Q: What is the target, and where does the binder sit?

A: It is the sulfur carrier subunit of molybdopterin synthase, from Pseudomonadota. The site spans strands, nearby loops and a little of one helix. Every structure and outcome here is computed, and none rests on a binding measurement.

Q: The target reads: MIKVKVEYFAVFREQSGCDNEEILTELESVKQIFEFLADKYNFLDSIKNCKVAINGNLVDWDSSIKENDTIFFFPPVAGG

The starting minibinder, with 66 residues, reads: SNEEELEKEKRKLRKILRNFVENYKKEGMSEEEYEENYEFFKKVFEEEGLAEEFEKDIKEFFEEAQ

Call the best design so far the parent. What does p.Val44His do to it?

A: Val44, in binder helix 2, rests against target Phe9 and Phe74. The change is predicted to be neutral and is not kept. Histidine loses Phe9 but still meets Phe74, which may be enough.

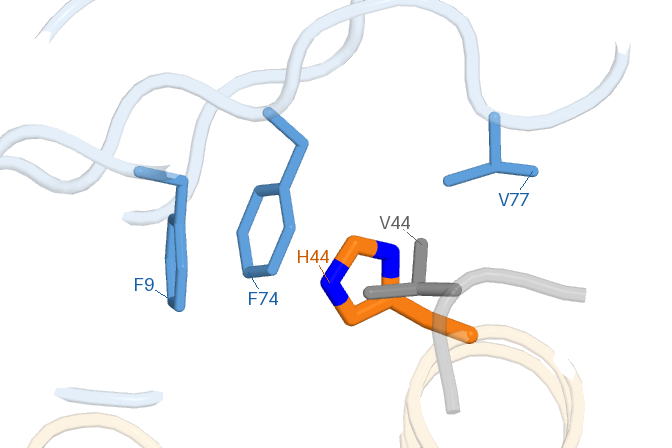
The p.Val44His change, old side chain gray and new orange, with target Phe9, Phe74 and Val77 in blue. Dashes in these pictures mark polar contacts in a single prediction; some don't hold up in repeat predictions, and the text doesn't count them.

Q: What about p.Leu50Met?

A: Leu50, in binder helix 3, has no lasting contact with the target. The modelled interaction gets much stronger, and this mutant becomes the parent. Methionine also stays off the target, but binder Glu36 gains a salt bridge to target Lys51, while binder Glu5 nears the like-charged target Asp19. The benefit is presumably indirect, perhaps through helix packing.

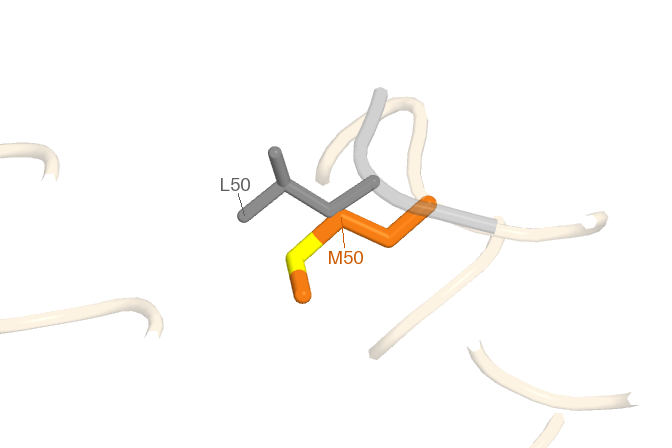
The p.Leu50Met change, with no target residue near enough to draw.

Q: And p.Lys15Glu together with p.Lys42Arg?

A: Binder Lys15 only grazes target Gly56, and binder Lys42 has no regular target partner. The pair is predicted to be beneficial, and both carry forward. The contacts stay the same, leaving the gain unexplained, and neither change can be credited alone.

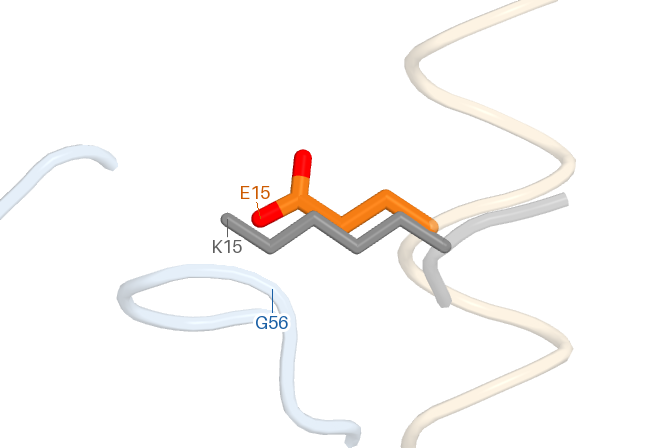
The p.Lys15Glu change beside target Gly56.

Q: How about p.Phe41Met with p.Val44Gly?

A: In helix 2, binder Phe41 lies against target Leu58 and Phe74, and Val44 now meets target Phe9, Phe74 and Val77. The modelled interaction gets much weaker. Methionine keeps only Leu58, and glycine just brushes Val77. Lost hydrophobic packing is the likely cause, though either change could contribute.

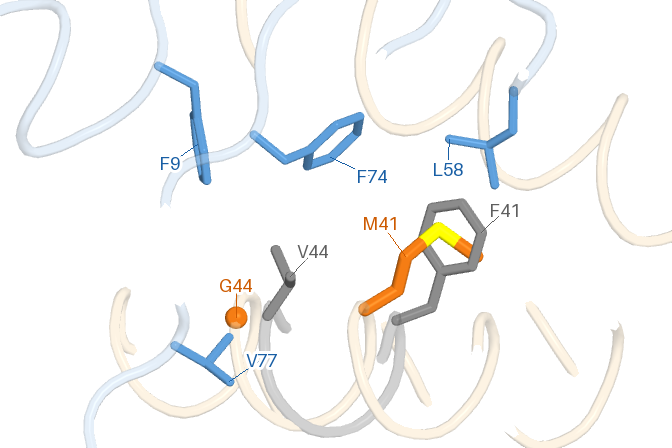
The p.Phe41Met and p.Val44Gly changes with target Phe9, Leu58, Phe74 and Val77.

Q: What happens with p.Glu15Phe?

A: Glu15, in binder helix 1, hardly reaches target Gly56. This change is predicted to be strongly deleterious. The ring finds target Phe72, but binder Leu13, Ile16 and Glu36 lose target Phe74, Gly56 and Lys51, respectively. Fitting it in seems to displace the binder.

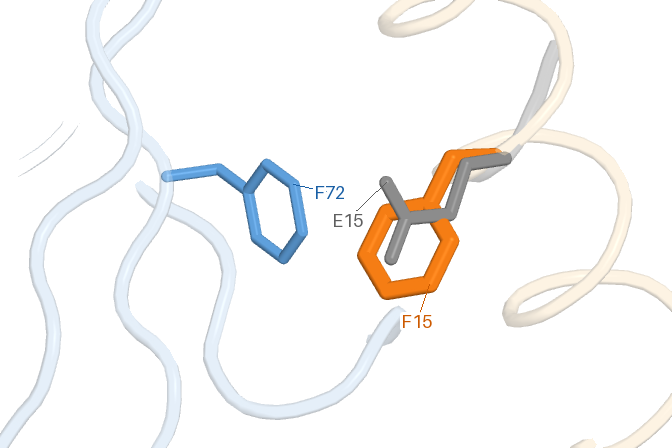
The p.Glu15Phe change with target Phe72, the old binder overlaid on the new pose.

Q: And p.Val44Ala?

A: Binder Val44 sits among target Phe9, Phe74 and Val77. With alanine, the modelled interaction gets far weaker. Only a faint touch on Val77 remains, suggesting that a methyl group cannot fill this space, even with binder Phe41 intact.

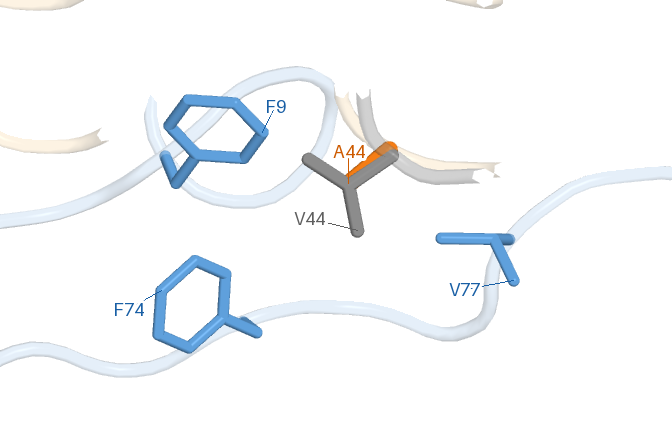
The p.Val44Ala change with target Phe9, Phe74 and Val77.

Q: What does p.Glu47Gln do?

A: Glu47, in binder helix 2, leans on target Val77 and hydrogen-bonds to the Ala78 backbone. The prediction is neutral, so the parent stays. Glutamine makes the same contacts, so the charge appears dispensable.

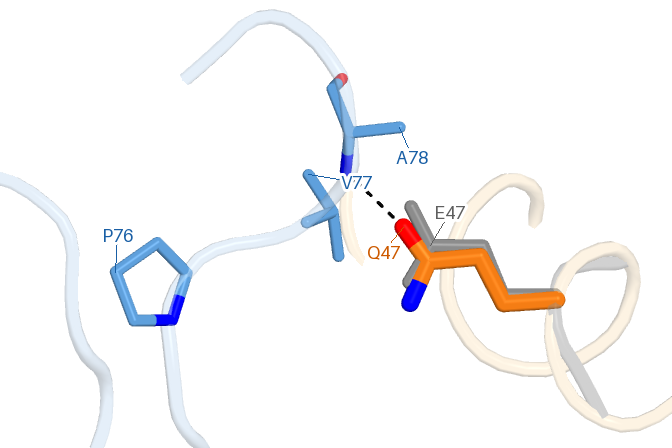
The p.Glu47Gln change with target Pro76, Val77 and Ala78.

Q: How does p.Phe40Tyr fare?

A: Phe40, in the same binder helix, covers target Lys51, Phe74 and Val77. The change is predicted to be deleterious. Tyrosine keeps those contacts and hydrogen-bonds to the backbone of target Pro75, but binder Val44 parts from Phe74. The new bond may not repay that loss and the cost of taking a hydroxyl out of water.

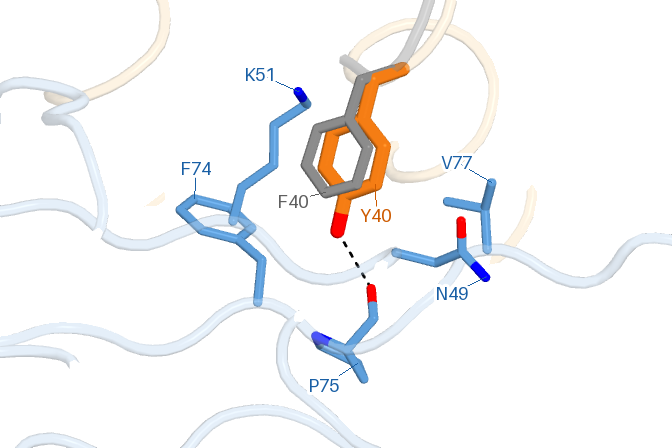
The p.Phe40Tyr change with target Asn49, Lys51, Phe74, Pro75 and Val77.

Q: What about p.Val44Lys?

A: The parent's valine touches target Phe9, Phe74 and Val77. The modelled interaction gets much weaker. Lysine keeps Phe9 and hydrogen-bonds to the target's Pro75 backbone, but loses Phe74 and Val77. A charge probably suits this greasy patch poorly. Of the replacements here, only the tolerated histidine retains Phe74.

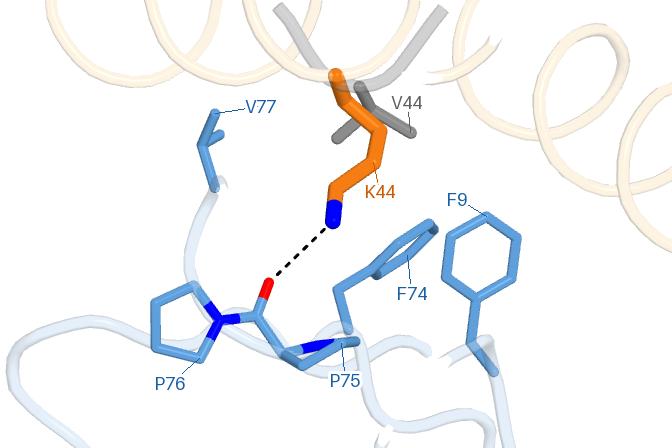
The p.Val44Lys change with target Phe9, Phe74, Pro75, Pro76 and Val77.

Q: And p.Glu9Asp?

A: Glu9, in binder helix 1, touches target Phe9 and forms a salt bridge with target Arg13. Aspartate is predicted to be beneficial and joins the parent. Both contacts persist, while binder Glu5 also pairs with Arg13 and binder Ile16 reaches target Leu58. A shorter side chain may let the helix settle closer.

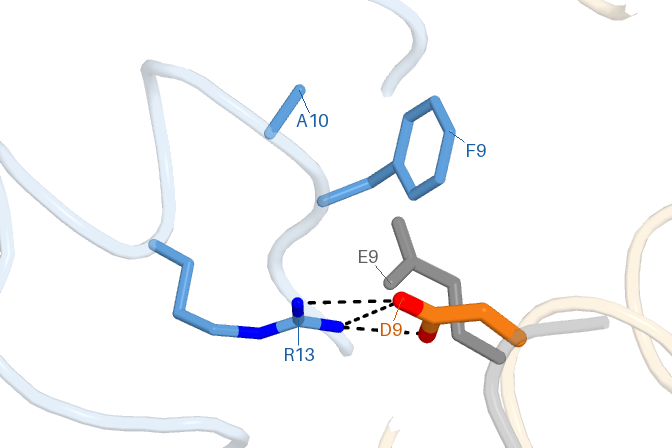
The p.Glu9Asp change with target Phe9, Ala10 and Arg13.

Q: What comes of p.Ile16Leu?

A: From binder helix 1, Ile16 nestles among target Ala53, Gly56, Leu58, Phe72 and Phe74. The predicted effect is strongly deleterious. Leucine loses Ala53 and Leu58, and contacts farther off break too, including binder Asn37's hydrogen bond to target Lys51. The two side chains are equal in size, so branching probably decides the fit.

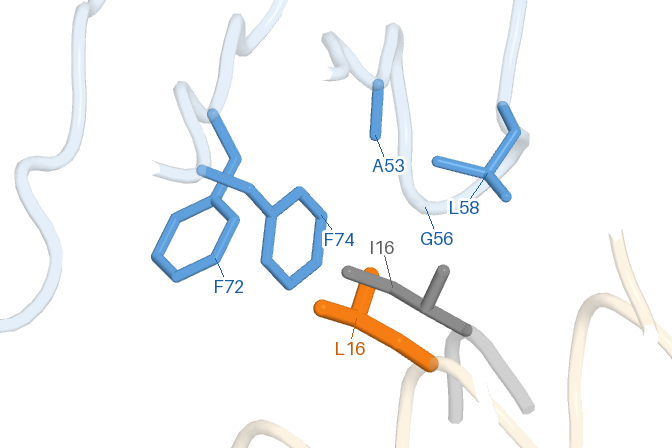
The p.Ile16Leu change with target Ala53, Gly56, Leu58, Phe72 and Phe74.

Q: How about p.Lys12Ser?

A: Lys12, in binder helix 1, forms a salt bridge with target Glu7 and lies along target Phe72. The modelled interaction gets far weaker. Serine still touches Phe72, which points to the missing charge pair as a cause.

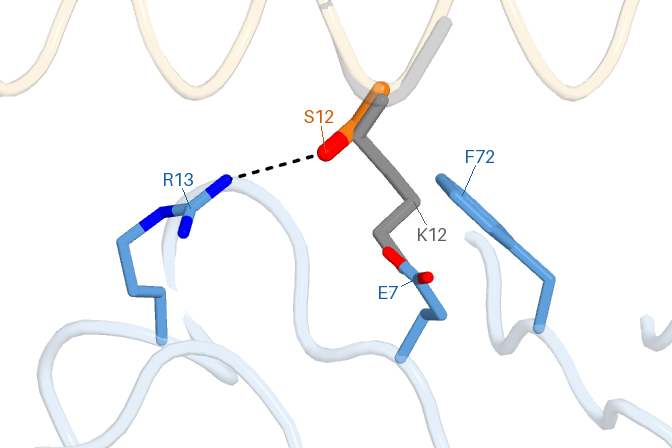
The p.Lys12Ser change with target Glu7, Arg13 and Phe72, the old binder overlaid on the new pose.

Q: And p.Lys43His?

A: Lys43, in binder helix 2, rests on target Val77. This mutant is predicted to be neutral and is not adopted. Histidine rests there too, so the contact apparently does not require lysine.

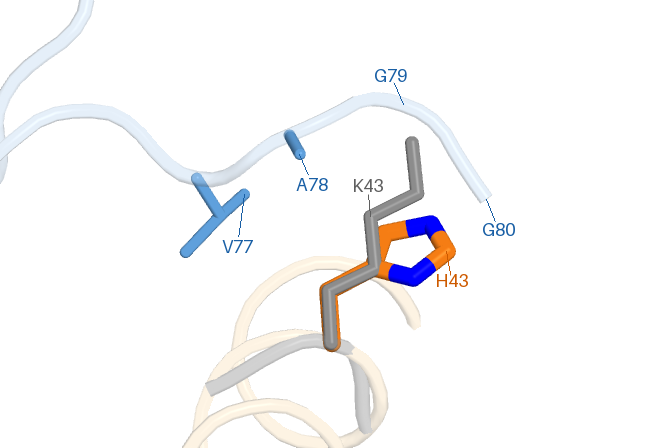
The p.Lys43His change with target Val77, Ala78, Gly79 and Gly80.

Q: What does p.Asp9Thr do?

A: Binder Asp9 touches target Phe9 and pairs with target Arg13. The modelled interaction is about unchanged, and aspartate stays. Threonine keeps Phe9 and hydrogen-bonds to Arg13, while binder Glu5 loses its salt bridge. Short length may therefore matter more than charge at position 9.

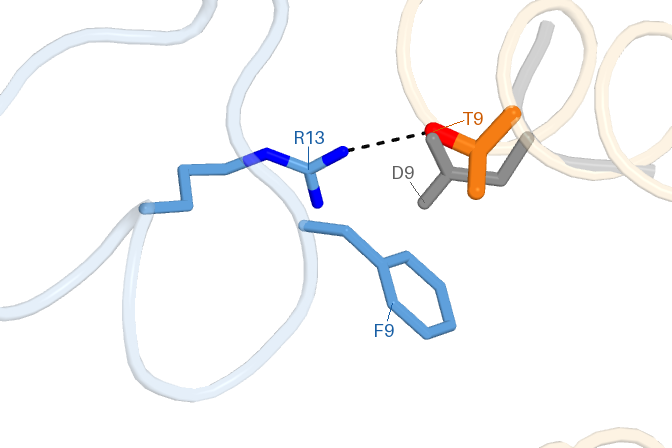
The p.Asp9Thr change with target Phe9 and Arg13.

Q: What about p.Lys12Ala?

A: Binder Lys12 engages target Glu7 and Phe72. Alanine is predicted to be deleterious, though less so than serine. It too keeps Phe72 and loses Glu7, supporting a role for the salt bridge. The contacts do not clearly explain the milder loss, but alanine's preference for helices may help.

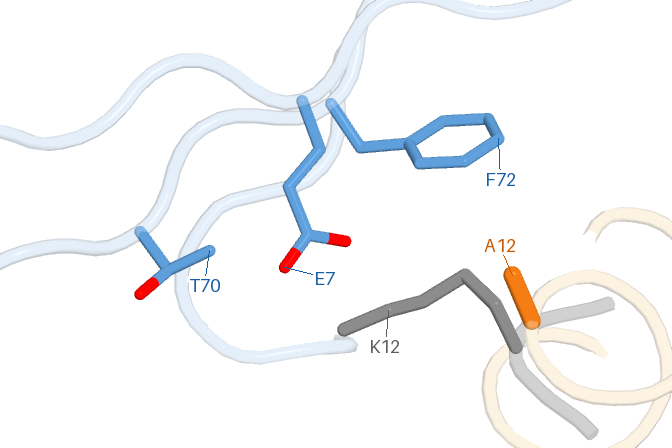
The p.Lys12Ala change with target Glu7, Thr70 and Phe72.

Q: And p.Ile16Thr?

A: Binder Ile16 contacts target Ala53, Gly56, Leu58, Phe72 and Phe74. The modelled interaction gets much weaker. Threonine holds only Leu58 and Phe74, and binder Phe41 and Val44 both lose Phe74. It branches like isoleucine but is probably too small and polar.

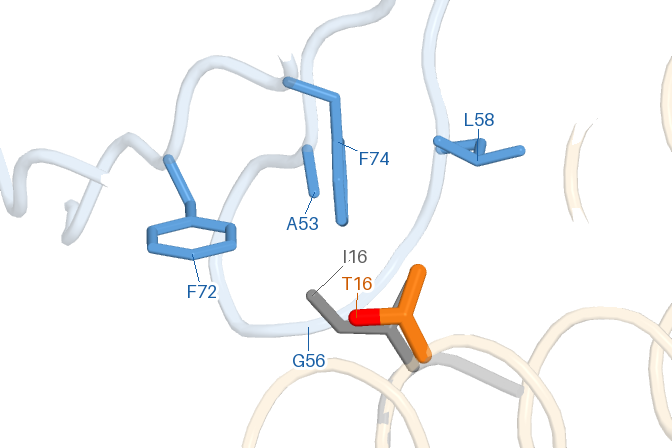
The p.Ile16Thr change with target Ala53, Gly56, Leu58, Phe72 and Phe74.

Q: Which design is best overall?

A: The one carrying p.Glu9Asp, p.Lys15Glu, p.Lys42Arg and p.Leu50Met. Its modelled interaction is much stronger than at the start, and its interface is predicted with confidence. It reads: SNEEELEKDKRKLREILRNFVENYKKEGMSEEEYEENYEFFRKVFEEEGMAEEFEKDIKEFFEEAQ

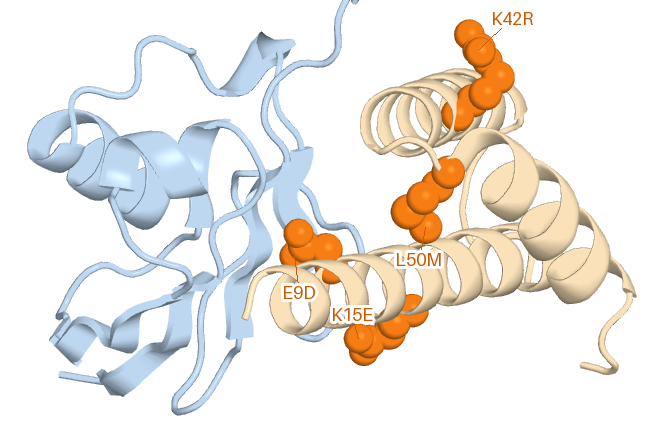
The final complex, target pale blue and binder pale orange, with side chains that differ from the start as orange spheres.

Q: So what does this target want from a binder?

A: The predictions favor a closely fitted hydrophobic face over target Phe9, Leu58, Phe72, Phe74 and Val77. On the binder, that means isoleucine at 16, phenylalanine rather than tyrosine at 40, and a side chain at 44 that reaches Phe74, as valine does. Binder Leu13 and Phe41 share this face but are not tested individually.

Around it, they favor lysine at 12 for target Glu7 and a short polar residue at 9 for target Arg13, with methionine at 50 away from the interface. Binder positions 43 and 47 tolerate changes that preserve their contacts. The predictions argue against shrinking or charging 44, reshaping 16, trimming 12 or placing a bulky ring at 15, even where a new contact appears in return.